# Mutating a minibinder against an actinomycete SRPBCC protein

The target was an SRPBCC family protein from Actinomycetes, possibly a single domain of it. Its binding site combined a largely hydrophobic helical patch with polar and charged residues on neighbouring strands and loops.

Target sequence: MPGQPPSVAASDKQVTEPVLEDGIEIDAPIDRVWALVKDVRRMPDWSPQVRSTRLRSGYLEIASGAQFTSLNSEAGLDWTTHGEIVRCTAERELAFRIEENWVIWSFLLERTESGGTRLTQRRETPDGISPLSKKLTETYLGGYEAFTASMRAGMRQTLENIKAEAERGGSI

Starting minibinder, 74 residues: MSEDAIKLAEILKKFIKEFPEFKDEVKNLIKNKEYSKLKGYVYGMPGIPSEYVDAIFDSPNFKKYADEALKLLE

Predicted structure:
Amino acid sequence: MPGQPPSVAASDKQVTEPVLEDGIEIDAPIDRVWALVKDVRRMPDWSPQVRSTRLRSGYLEIASGAQFTSLNSEAGLDWTTHGEIVRCTAERELAFRIEENWVIWSFLLERTESGGTRLTQRRETPDGISPLSKKLTETYLGGYEAFTASMRAGMRQTLENIKAEAERGGSI
Amino acid sequence: MSEDAIKLAEILKKFIKEFPEFKDEVKNLIKNKEYSKLKGYVYGMPGIPSEYVDAIFDSPNFKKYADEALKLLE
């Protein structure tokens, strides 16, 4: 009998980038940077693709388990995503899972020797990336490679916007 | 058969009609109780309001609805 078809191997190309992450050094104290990044409702202030983020009805505060909805816009397309905060440790980490694609986005904070903050944005894929999300990206958003490039640019812009806001008060 | 199980089966049949290659995965997600992944698939469908998805998936009876809906999937 012929061997097993290779269809699973073909789908793994989209997850061969091991970790998506980017970082920036911010000349502001860690508690000020934390105040900005802890609140997912501020994502429209930083991220070029996020138009709004709201806690889901019944959630009153940012904490582990809180669920939220984002309205996104990119390249003439609008879409909604649903998230849940999965880790929230003051001045260290905020992480949330996106239900549609199963990925976890996180902000990680470390103090620098100069008294500032190193801010890292990371995409983790402990459940992989949803096969449906990959298919929809290929169909509607210009293919997975183009979407990944746009996402890296958006990650960089997010970090730069947070830096600009954190430093607006002239801290450090 | 509960009304919400019928609603869930209708959603999943519409999903499978649009994405027939995912039929076995949908059934396996239910069998394996991977409800968060299943919810992500139905959230990804255009034209289904998030509140409708939330009402079904957030029910304390969702496990029963999923098992019943699985029987309705052909």

All structures and changes in binding described here came from a computational model, and none was measured. Each mutant was compared with the parent sequence, meaning the best design up to that point.

Initially, binder F15, F19, F22 and Y41 surrounded target L132. The binder's third helix lay across target H82, E99, E100 and W102, while D54 and D58 on its fourth helix paired with target R56.

## The fourth helix and the aromatic cluster

D58E was predicted to destabilize the complex. The aspartate had formed a salt bridge with target R56, whereas the longer glutamate only grazed target Q67. Binder D54 also stopped packing against R56, and a new hydrogen bond from binder Y43 to that arginine apparently did not compensate.

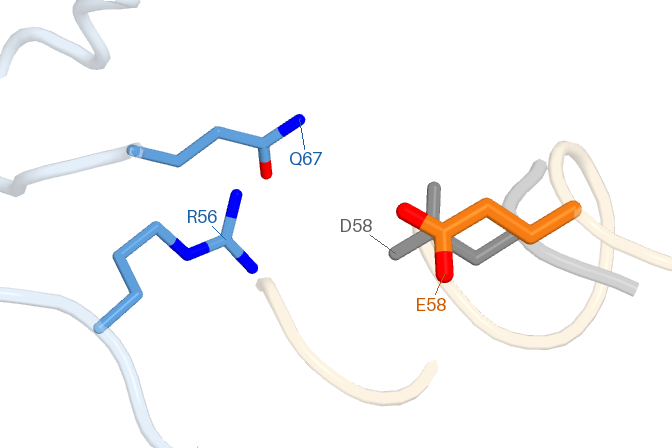
Binder D58E beside target R56 and Q67, with the old side chain gray, the new one orange and target residues blue. Here and below, any dashes link polar atoms that lie close in one sampled model; the discussion ignores those that don't recur across predictions.

With F15I+F19H+Y41F+D58E, predicted binding was greatly reduced. All three rings had touched target L132, with F19 also reaching K135 and Y41 reaching W102. The mutant could not be placed reliably, so no single mutation could be blamed.

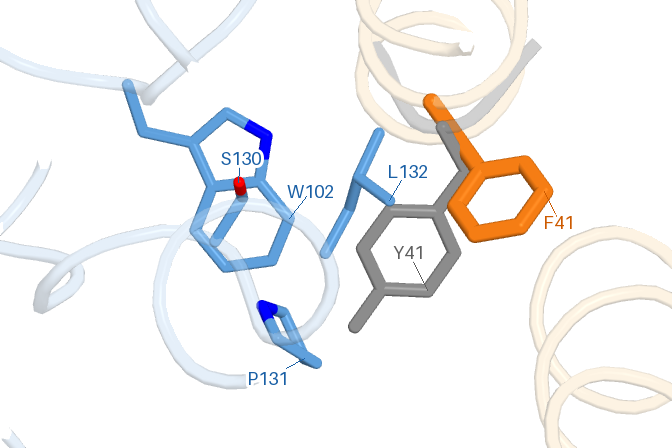
Binder Y41F with target W102, S130, P131 and L132.

F19L alone ranked far lower. The phenylalanine, in the loop after the first helix, had rested on target L132 and K135. No dependable pose remained to inspect, but the result suggested that hydrophobicity was insufficient without the ring's broad, flat face.

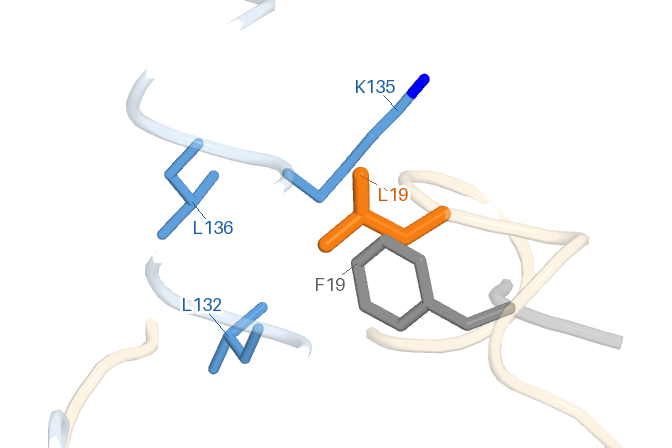
Binder F19L with target L132, K135 and L136.

## The second and third helices

E21Y+E25R+K39M underperformed badly in silico and gave no convincing binding mode. Methionine removed the positive charge that binder K39 had held near target R56, but tyrosine could not preserve E21's salt bridge with target K135. E25 had only brushed target W102 and P131.

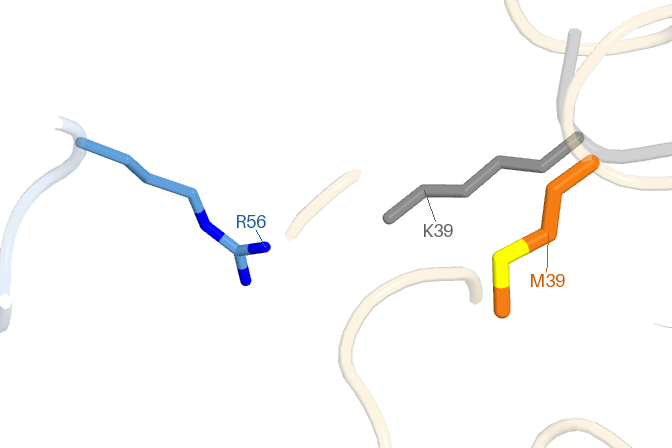
Binder K39M near target R56, with the mutant superposed on the parent's pose.

The modelled interface deteriorated sharply with F22Y+S36D+K39G, and the binder's position became uncertain. A hydroxyl was added to the ring that had packed against target P131 and L132, and an acid replaced the serine bonded to target R97 and E99. Either could have been costly, as could a helix-weakening glycine.

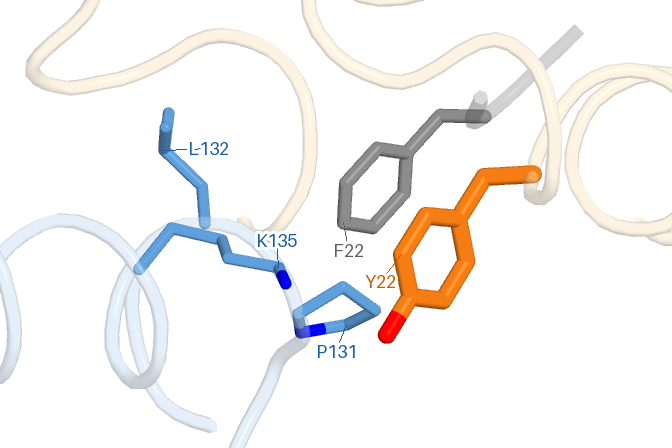
Binder F22Y with target P131, L132 and K135.

S36K was predicted to stabilize the complex. In place of serine's hydrogen bonds to target R97 and E99, the lysine formed salt bridges with target E84 and E99. Reaching those acids probably outweighed the repulsion from R97, and this mutant became the parent sequence.

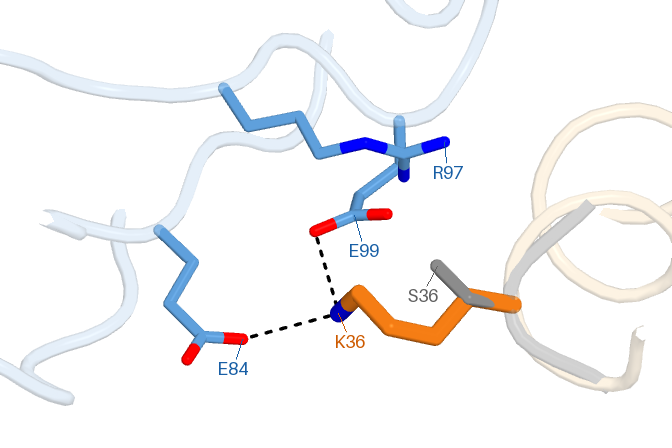
Binder S36K among target E84, R97 and E99.

F15I+K39R+Y43F+G44A outperformed that parent in silico, and all four mutations were carried forward. I15 still packed on target L132, and F43 retained the tyrosine's contacts with target H82, E99 and E100. R39 remained near target R56 but formed a salt bridge with E99, which binder K36 relinquished. A44 added packing against target E100, and binder E18 gained a hydrogen bond to target Y140. The individual contributions could not be separated.

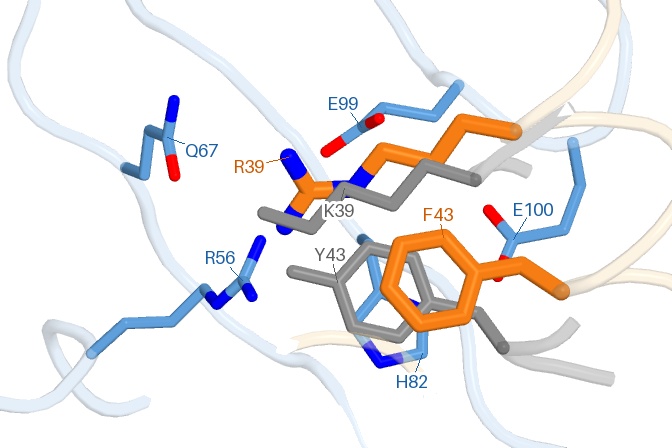
Binder Y43F and K39R with target R56, Q67, H82, E99 and E100.

## The rim of the helical patch

F19S reduced predicted binding. In this parent the ring covered target L132, K135 and L136, while serine scarcely reached L132, and binder A44 lost its packing on target E100. As with leucine, losing the aromatic surface was the likely cost.

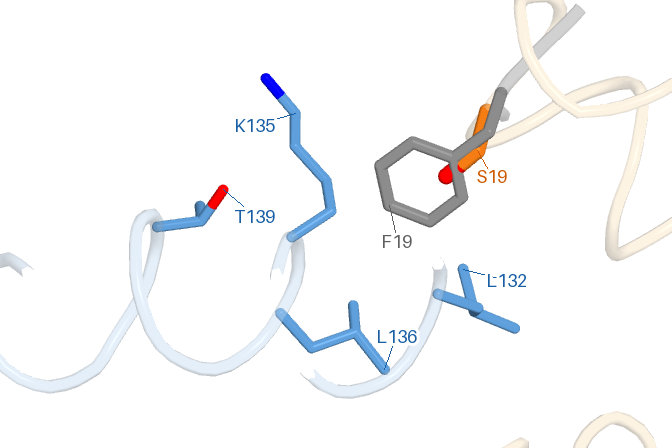
Binder F19S with target L132, K135, L136 and T139.

F19L+P20F+E21D+F43L was predicted to destabilize the complex severely. L19 touched only target L132, the shorter D21 lost the salt bridge to target K135, and binder E18 let go of target Y140. F20 made no lasting contact, while L43 kept the phenylalanine's partners. The damage therefore seemed to centre on the helical patch.

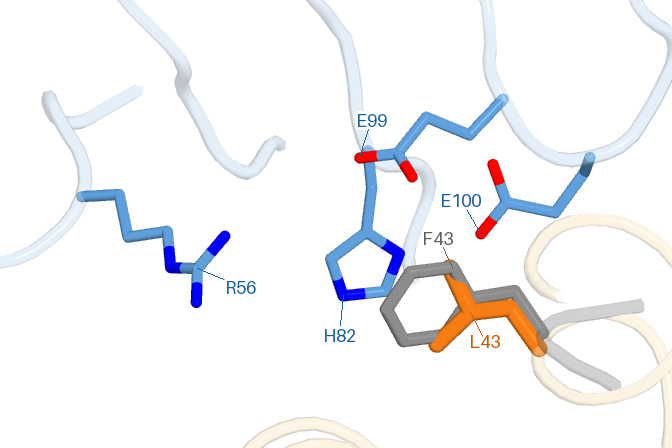
Binder F43L with target R56, H82, E99 and E100.

P20E+F22W+E25F+S50Q ranked much lower, with no trustworthy pose. Tryptophan may have crowded target P131, L132 and K135, where F22 had fitted, and glutamine replaced the serine bonded to target H82. P20 and E25 had made little or no contact, and the cause remained unresolved.

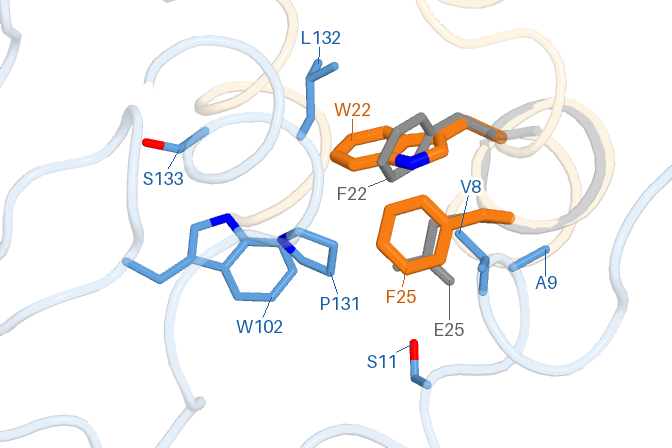
Binder F22W and E25F, superposed on the parent's pose, with target V8, A9, S11, W102, P131, L132 and S133.

## Across the polar face

For D24V+R39Y+S50E, predicted binding fell steeply. The binder shifted, and Y39 offered no steady contact in place of arginine's salt bridge to target E99. E50 still hydrogen-bonded to target H82, binder D58 regained its pairing with target R56, and position 24 stayed off the interface. Losing the arginine was a plausible cause, though not an isolated one.

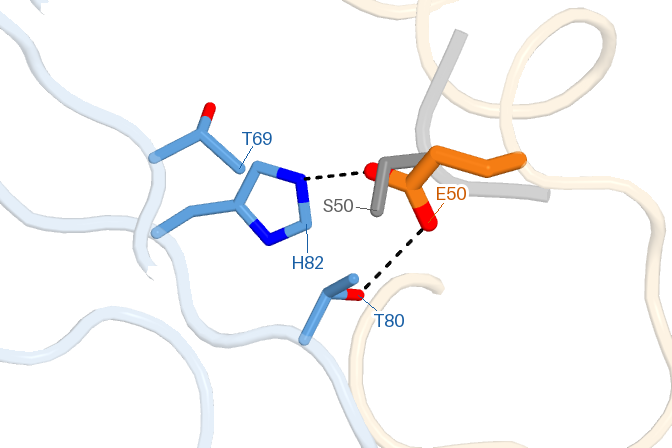
Binder S50E with target T69, T80 and H82, with the parent laid onto the mutant's pose.

D24E+K36R+Y41E+A44V left predicted binding essentially unchanged, so the parent was retained. R36 paired with target D127 and packed on E99 and the like-charged R97. E41 lost tyrosine's contact with target P131 but kept W102 and L132 and hydrogen-bonded to S130. V44 extended to target L132 and L136, while E24 made no steady contact. Binder R39 and F43 both lost their hold on target E99, perhaps cancelling the gains.

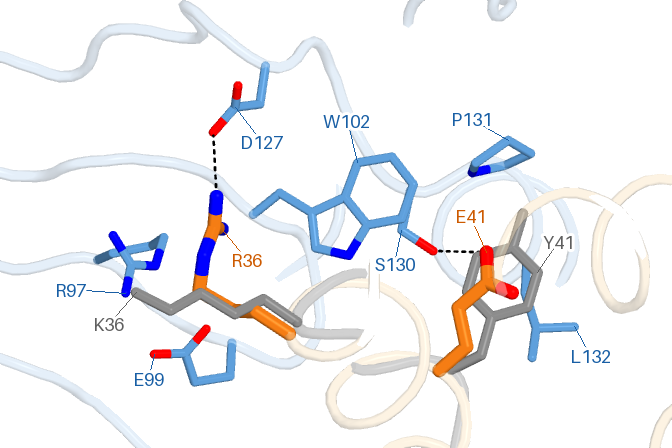
Binder Y41E and K36R with target R97, E99, W102, D127, S130, P131 and L132.

D24A+R39F+F43L underperformed in silico. A24 stayed clear of the target and L43 kept its neighbours, but F39, like tyrosine before it, found no stable partner. The binder moved and lost the hydrogen bond between its S50 and target H82. Binder K36 took over the salt bridge to target E99, apparently without making up the difference.

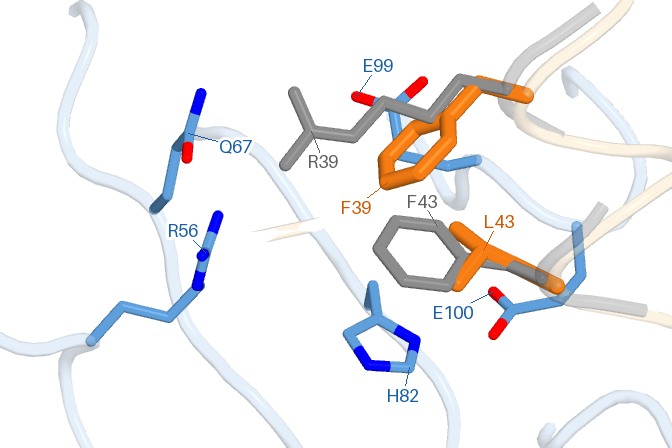
Binder F43L and R39F with target R56, Q67, H82, E99 and E100.

R39D by itself made the modelled interface deteriorate drastically, leaving no reliable pose. An acid might have been expected to suit nearby target R56, yet it replaced a partner for target E99 with a short, like-charged group. Together with the aromatic replacements, this suggested that reaching E99 mattered more than avoiding R56.

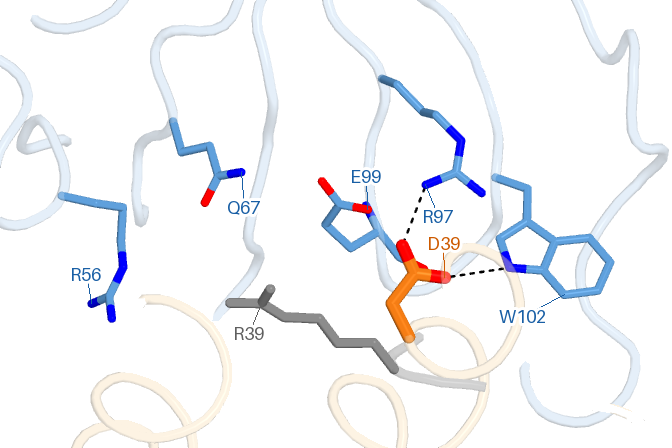
Binder R39D with target R56, Q67, R97, E99 and W102.

F22L+S50D+F62I improved predicted binding and was adopted. L22 kept target P131 and L132 but gave up K135, against which binder E21 now packed. D50 preserved the hydrogen bond to target H82 and added a salt bridge with R56, which E50 had not made. Binder E25 settled against target P131, and binder K37 paired with target D127. I62 had no steady contact, and none of the three mutations was tested alone.

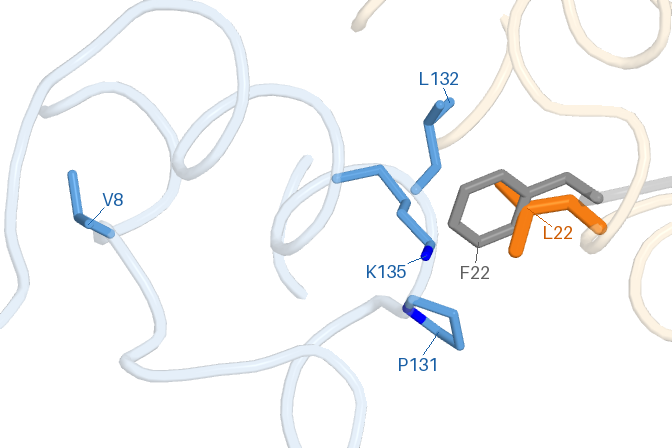
Binder F22L with target V8, P131, L132 and K135.

## What the target wants from a binder

That mutant was the best overall, ranking far above the starting design with a confidently predicted interface. It carried F15I+F22L+S36K+K39R+Y43F+G44A+S50D+F62I.

Final sequence: MSEDAIKLAEILKKIIKEFPELKDEVKNLIKNKEYKKLRGYVFAMPGIPDEYVDAIFDSPNIKKYADEALKLLE

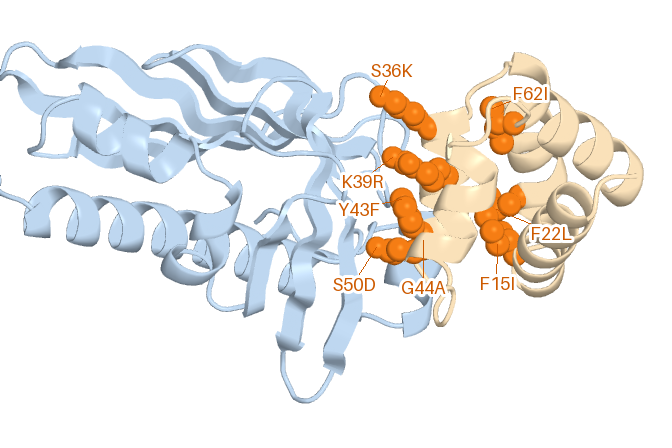
The final complex, with the target pale blue, the binder pale orange and side chains that differ from the start as orange spheres.

The predictions favored a hydrophobic collar around target L132, built from binder I15, F19, L22 and Y41. Phenylalanine at 19 was the clearest requirement, while aliphatic residues were accommodated at 15 and 22. Beside the collar, binder E21 paired with target K135, and binder F43 and A44 packed against target E100.

On the polar face, they favored long, basic side chains at binder positions 36, 37 and 39, facing target E84, D127 and E99 respectively, and aspartates at binder 50 and 54 for target R56. Single mutations argued against leucine or serine at 19, aspartate at 39 and glutamate at 58. More tentatively, because the evidence came from combined mutations, the predictions disfavored larger rings at 22, uncharged residues at 39, longer side chains at 50 and replacing E21.